User: The target is a bacterial lysozyme inhibitor LprI-like N-terminal domain-containing protein: MTAKYALAGLLLMLGQSANAQSDDEMAACVDRTNGVSEEMLDCGKVEIDKWDARLNAAYQTLLHRESGARRARLQAEQKAWLRHHLKETHRLTVDPDTGSGAFMVSQGFELDDITKRTLALERRVRDGHG
The starting antibody Fv, with heavy (HC) and light (LC) chains each numbered sequentially, is: VH: QVQLQESGPGLVKPSETLSLTCTVSGFTATRSSVHWVRQAPGKGLEWLGVIDPLGETEYNTPFTSRLTISVDTSKNQFSLKLSSVTAADTAVYYCARLKEKMLEHWGQGTLVTVSS VL: EIVLTQSPDFQSVTPKEKVTITCRASQSVGTALHWYQQKPDQSPKLLIKHASTLQSGIPSRFSGSGSGTDFTLTINSLEAEDAATYYCQQNKNKPWTFGQGTKLEIK

Model: All structures and binding changes here come from computational predictions for each variant, not from measurements.

User: Any binding penalty from LC H50E?

Model: Yes, a predicted penalty, so the starting design remains the reference. The mutation replaces an imidazole ring in CDR-L2 with a negative charge. Neither version is placed reliably on the target, so contacts cannot explain the loss.

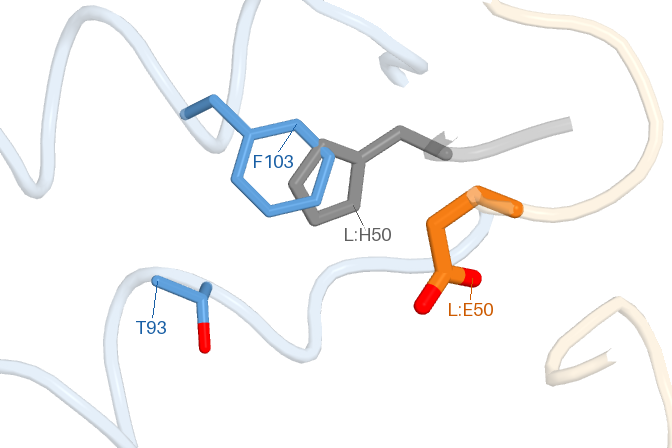
LC H50E with target T93 and F103, showing the old side chain in gray, the new one in orange and target residues in blue. Throughout, dashed lines are the polar contacts of just the one model drawn; a bond that most other predictions lack is treated as absent in the text.

User: Rate HC L54Y/E100L: helps, hurts, or neutral?

Model: It hurts predicted binding. CDR-H2 gains a larger, aromatic side chain while CDR-H3 trades a charge for a hydrophobic group. The binding geometry is still uncertain, and neither mutation can be blamed alone.

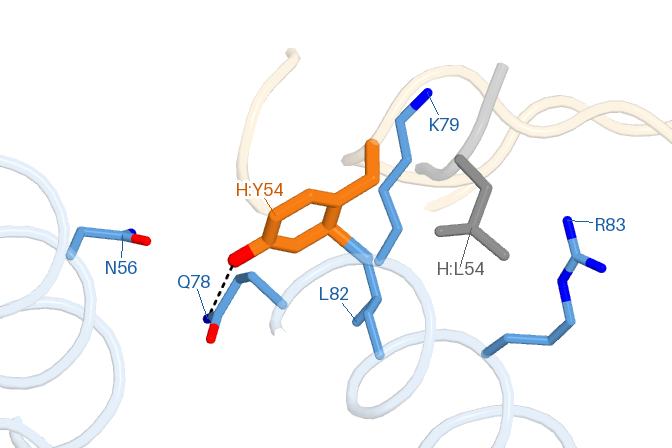
HC L54Y with target N56, Q78, K79, L82 and R83.

User: True or false: relative to the reference, HC R31S would favor binding to the target.

Model: False; it is predicted to disfavor binding. Serine removes a long, positive side chain from CDR-H1, but without a dependable model of either complex, no lost contact can be identified.

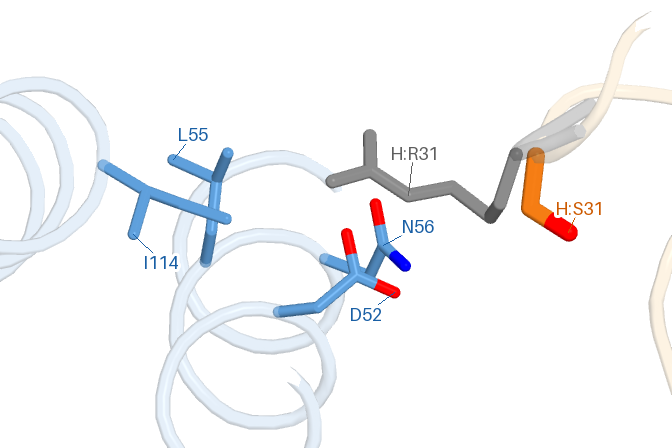
HC R31S with target D52, L55, N56 and I114.

User: Would the LC L54R mutant be preferred over the reference for engaging the target?

Model: Yes, it is predicted to bind better, and it becomes the reference. With leucine at this CDR-L2 position, the Fv has no settled placement. Arginine forms a salt bridge with E38 on a target helix, and its backbone hydrogen-bonds to the same residue. That charge pairing plausibly helps anchor the loop.

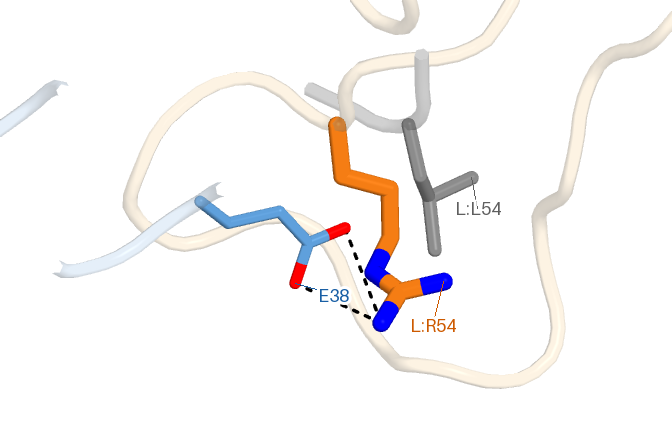
LC L54R with target E38.

User: How would you characterise the impact of HC E100Q/LC K94Y on the bound state?

Model: Its predicted stability is essentially unaltered, so the reference stays. HC E100 rests against target K45 and F103 and hydrogen-bonds to Q107. Glutamine, similar in shape but uncharged, keeps the K45 contact and the hydrogen bond while losing F103. LC position 94, in CDR-L3, makes no lasting target contact with either side chain.

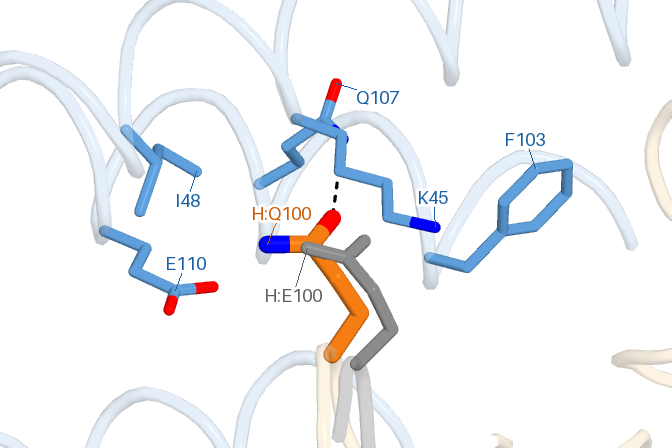
HC E100Q with target K45, F103 and Q107.

User: Any binding penalty from LC T31L?

Model: Yes, a large predicted penalty. This CDR-L1 threonine just grazes the target loop residues G99 and S100, and with leucine the complex is no longer well defined. The spot may lack room for a larger, nonpolar group.

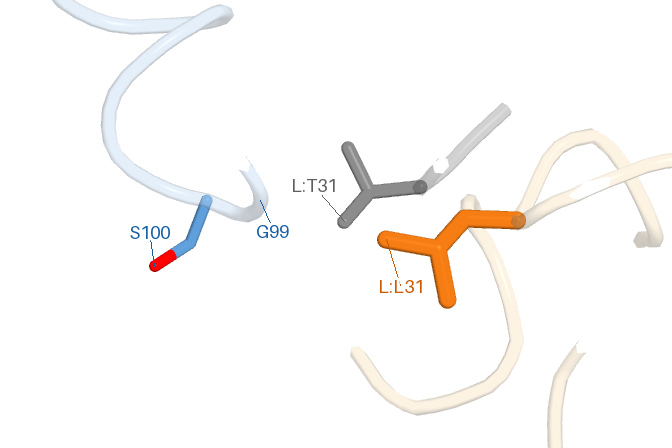
LC T31L with target G99 and S100.

User: Does HC E100F help, hurt, or make no difference?

Model: It hurts predicted binding badly. Glutamate lies against target K45 and F103 while bonding to Q107, whereas the phenylalanine mutant finds no reliable placement. Since the glutamine-containing mutant holds up, the likely problem is the ring's bulk or its lack of a polar tip, rather than the missing charge.

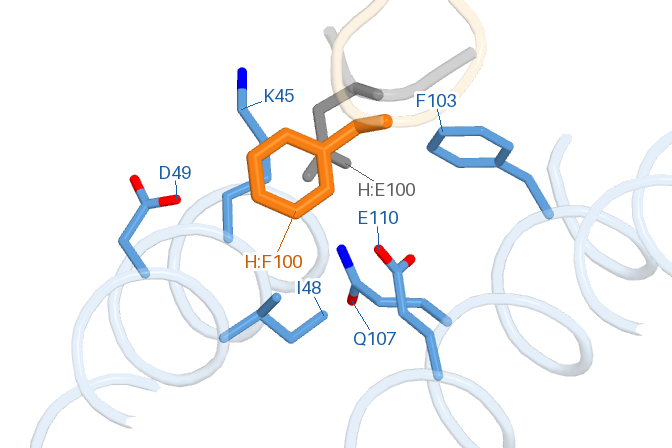
HC E100F with target K45, I48, F103 and Q107.

User: True or false: HC P53Q/E100R would favor binding over the reference.

Model: False; it is expected to disfavor binding strongly. In the reference, HC P53 in CDR-H2 sits against target L86, and HC E100 meets target K45, F103 and Q107. The mutant's position on the target is uncertain. Losing proline may loosen the loop, and arginine may be too long or be repelled by target K45, but these effects cannot be separated.

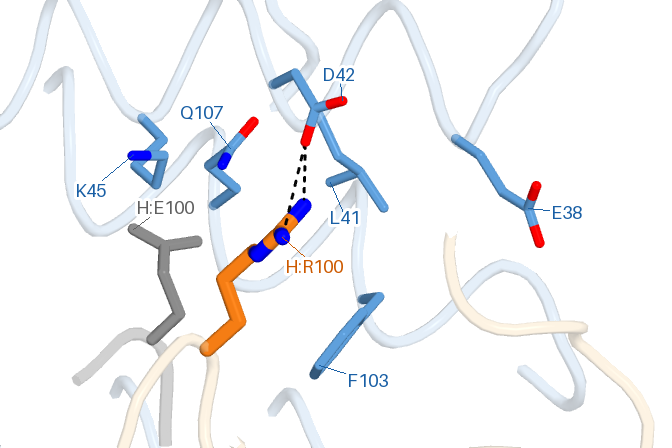
HC E100R with target D42, K45, F103 and Q107.

User: Would HC K99Y be preferred for engaging the target?

Model: No, the reference is predicted to bind far better. This CDR-H3 lysine lies alongside target K45 and forms a salt bridge with D49. Tyrosine cannot supply the positive charge, which may be why the mutant yields no convincing complex.

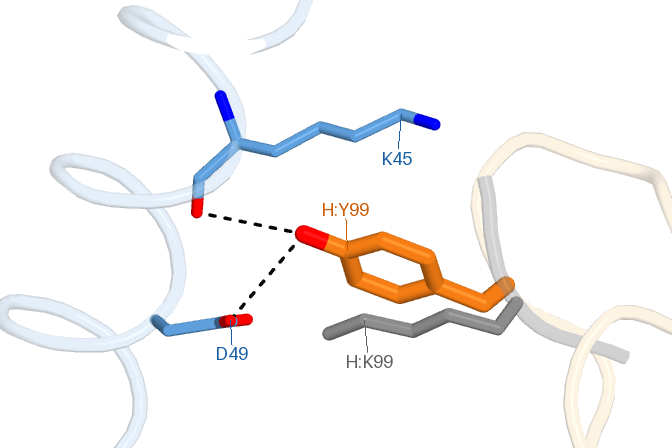
HC K99Y with target K45 and D49.

User: What is the impact of LC N91V on the bound state?

Model: The modelled bound state is destabilised. This CDR-L3 asparagine brushes target H90, and valine brushes both H90 and V94. Such faint contacts do not explain the loss, although a branched, nonpolar residue might suit the loop less well.

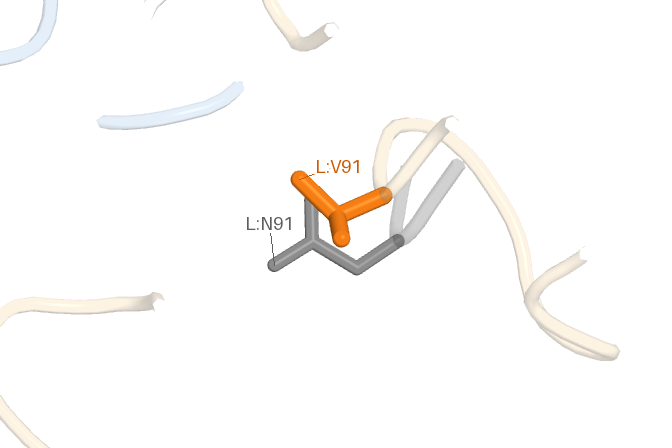
Close-up of LC N91V, with no target residue near enough to draw.

User: Any binding penalty from HC E100Q/M102T?

Model: None; it's a predicted bonus, and both CDR-H3 mutations join LC L54R in the reference. HC Q100 keeps glutamate's packing against target K45 and F103 but loses the hydrogen bond to Q107. HC position 102 has no persistent target contact before or after. Between them, HC K101 gains a hydrogen bond to target T89 while giving up its T93 contact and E110 salt bridge. The loop may be settling differently, though this comparison credits neither mutation alone.

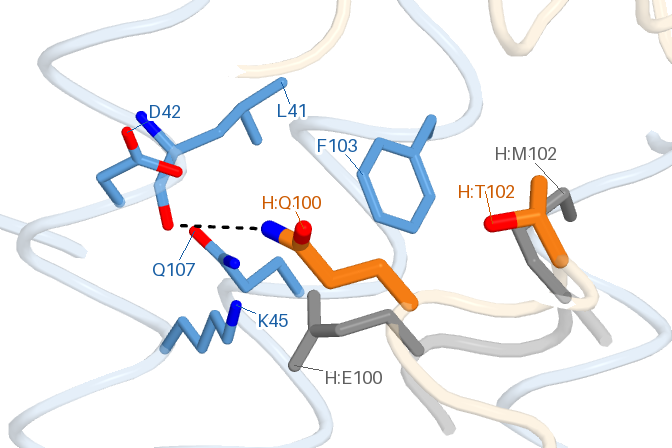
HC E100Q/M102T with target L41, K45, F103 and Q107.

User: Rate LC K94Y: helps, hurts, or neutral?

Model: It helps greatly in the prediction and is carried into the reference. Neither lysine nor tyrosine holds a target contact here, but HC Q100 gains the hydrogen bond to target Q107, suggesting an indirect effect on loop arrangement. This mutant differs from the neutral HC E100Q/LC K94Y mutant only by HC M102T, so that threonine also appears to matter in this combination.

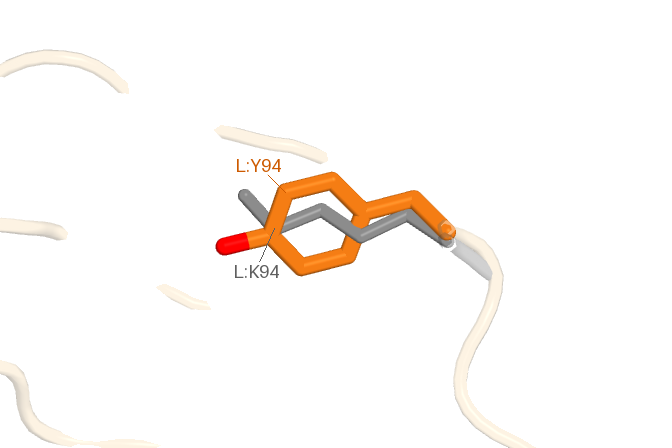
Close-up of LC K94Y, with no target residue near enough to draw.

User: True or false: relative to the reference, LC K49R would favor binding.

Model: False; computed binding is weaker. This framework lysine lightly touches target L41 and D42. Arginine makes a salt bridge with D42, but HC Q100 loses its hydrogen bond to the backbone of target L41. The new ion pair may not repay the disturbance to CDR-H3.

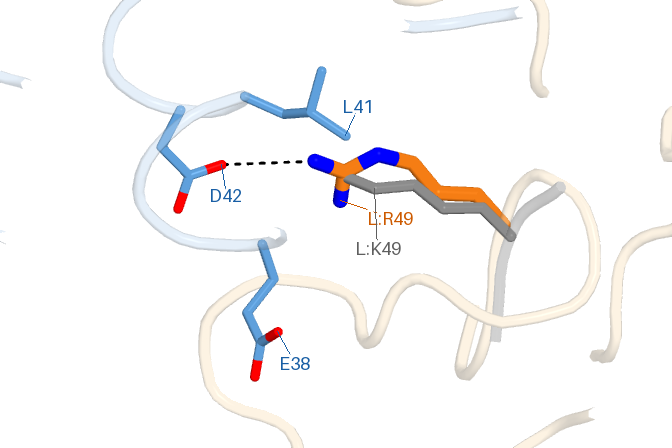
LC K49R with target E38, L41 and D42.

User: Would the HC D52M/LC S56K mutant be preferred over the reference?

Model: No, predicted binding is far better for the reference. There, HC D52 in CDR-H2 skims target L86, and LC S56 in CDR-L2 skims target D42. Methionine near a leucine and lysine near an aspartate look complementary, yet the mutant cannot be placed with confidence. The contacts do not reveal why, or which mutation is responsible.

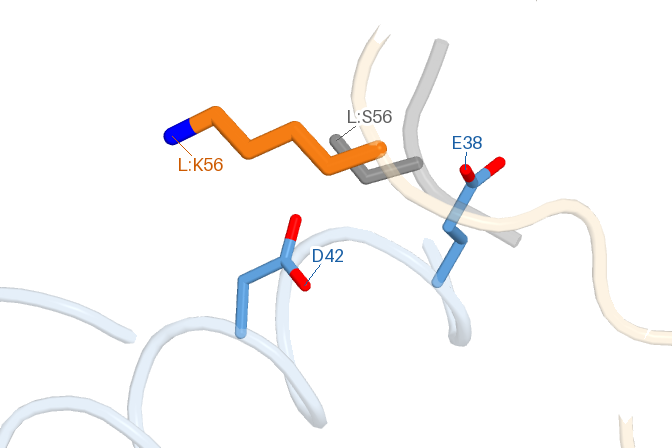
LC S56K with target E38 and D42.

User: Which design comes out best overall?

Model: The one carrying HC E100Q/M102T and LC L54R/K94Y, which is predicted to bind far better than the start and has a confidently modelled interface: VH: QVQLQESGPGLVKPSETLSLTCTVSGFTATRSSVHWVRQAPGKGLEWLGVIDPLGETEYNTPFTSRLTISVDTSKNQFSLKLSSVTAADTAVYYCARLKQKTLEHWGQGTLVTVSS VL: EIVLTQSPDFQSVTPKEKVTITCRASQSVGTALHWYQQKPDQSPKLLIKHASTRQSGIPSRFSGSGSGTDFTLTINSLEAEDAATYYCQQNKNYPWTFGQGTKLEIK

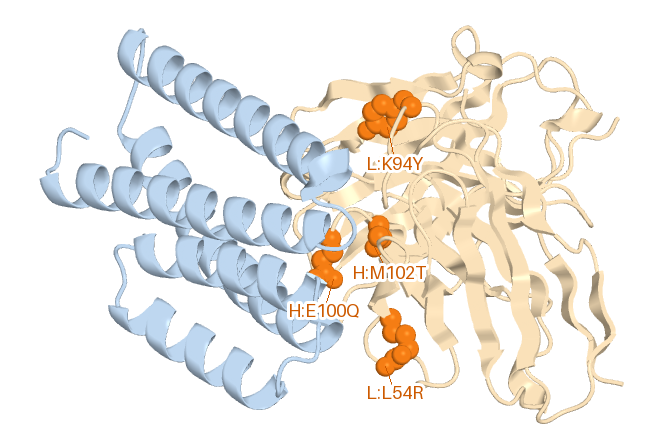
The whole final complex, with the target pale blue, the binder pale orange and side chains that differ from the start as orange spheres.

User: What does this target want from a binder?

Model: The predictions favor complementary charges along its helices. Positive HC R31, HC K99 and LC R54 pair with target D52, D49 and E38 respectively, while negative HC E56 and HC E104 pair with target R83 and K45.

They also favor close packing: HC L54 against target K79, L82, R83 and L86, and LC H50 against target F103. HC position 100 suits a medium-sized polar side chain, with glutamine lying against target K45 and F103 and hydrogen-bonding to Q107 and the L41 backbone. HC K101 adds contacts with target T89 and F103, and LC K92 with target H90 and V94. Away from direct contact, HC T102 and LC Y94 are favored together alongside HC Q100.

The predictions argue against a bulky ring at HC 100, removing the positive charge at HC 31 or 99, an acid at LC 50, and hydrophobic replacements for the small polar LC T31 and N91. They also disfavor arginine at LC 49, where an added salt bridge comes with a lost hydrogen bond elsewhere.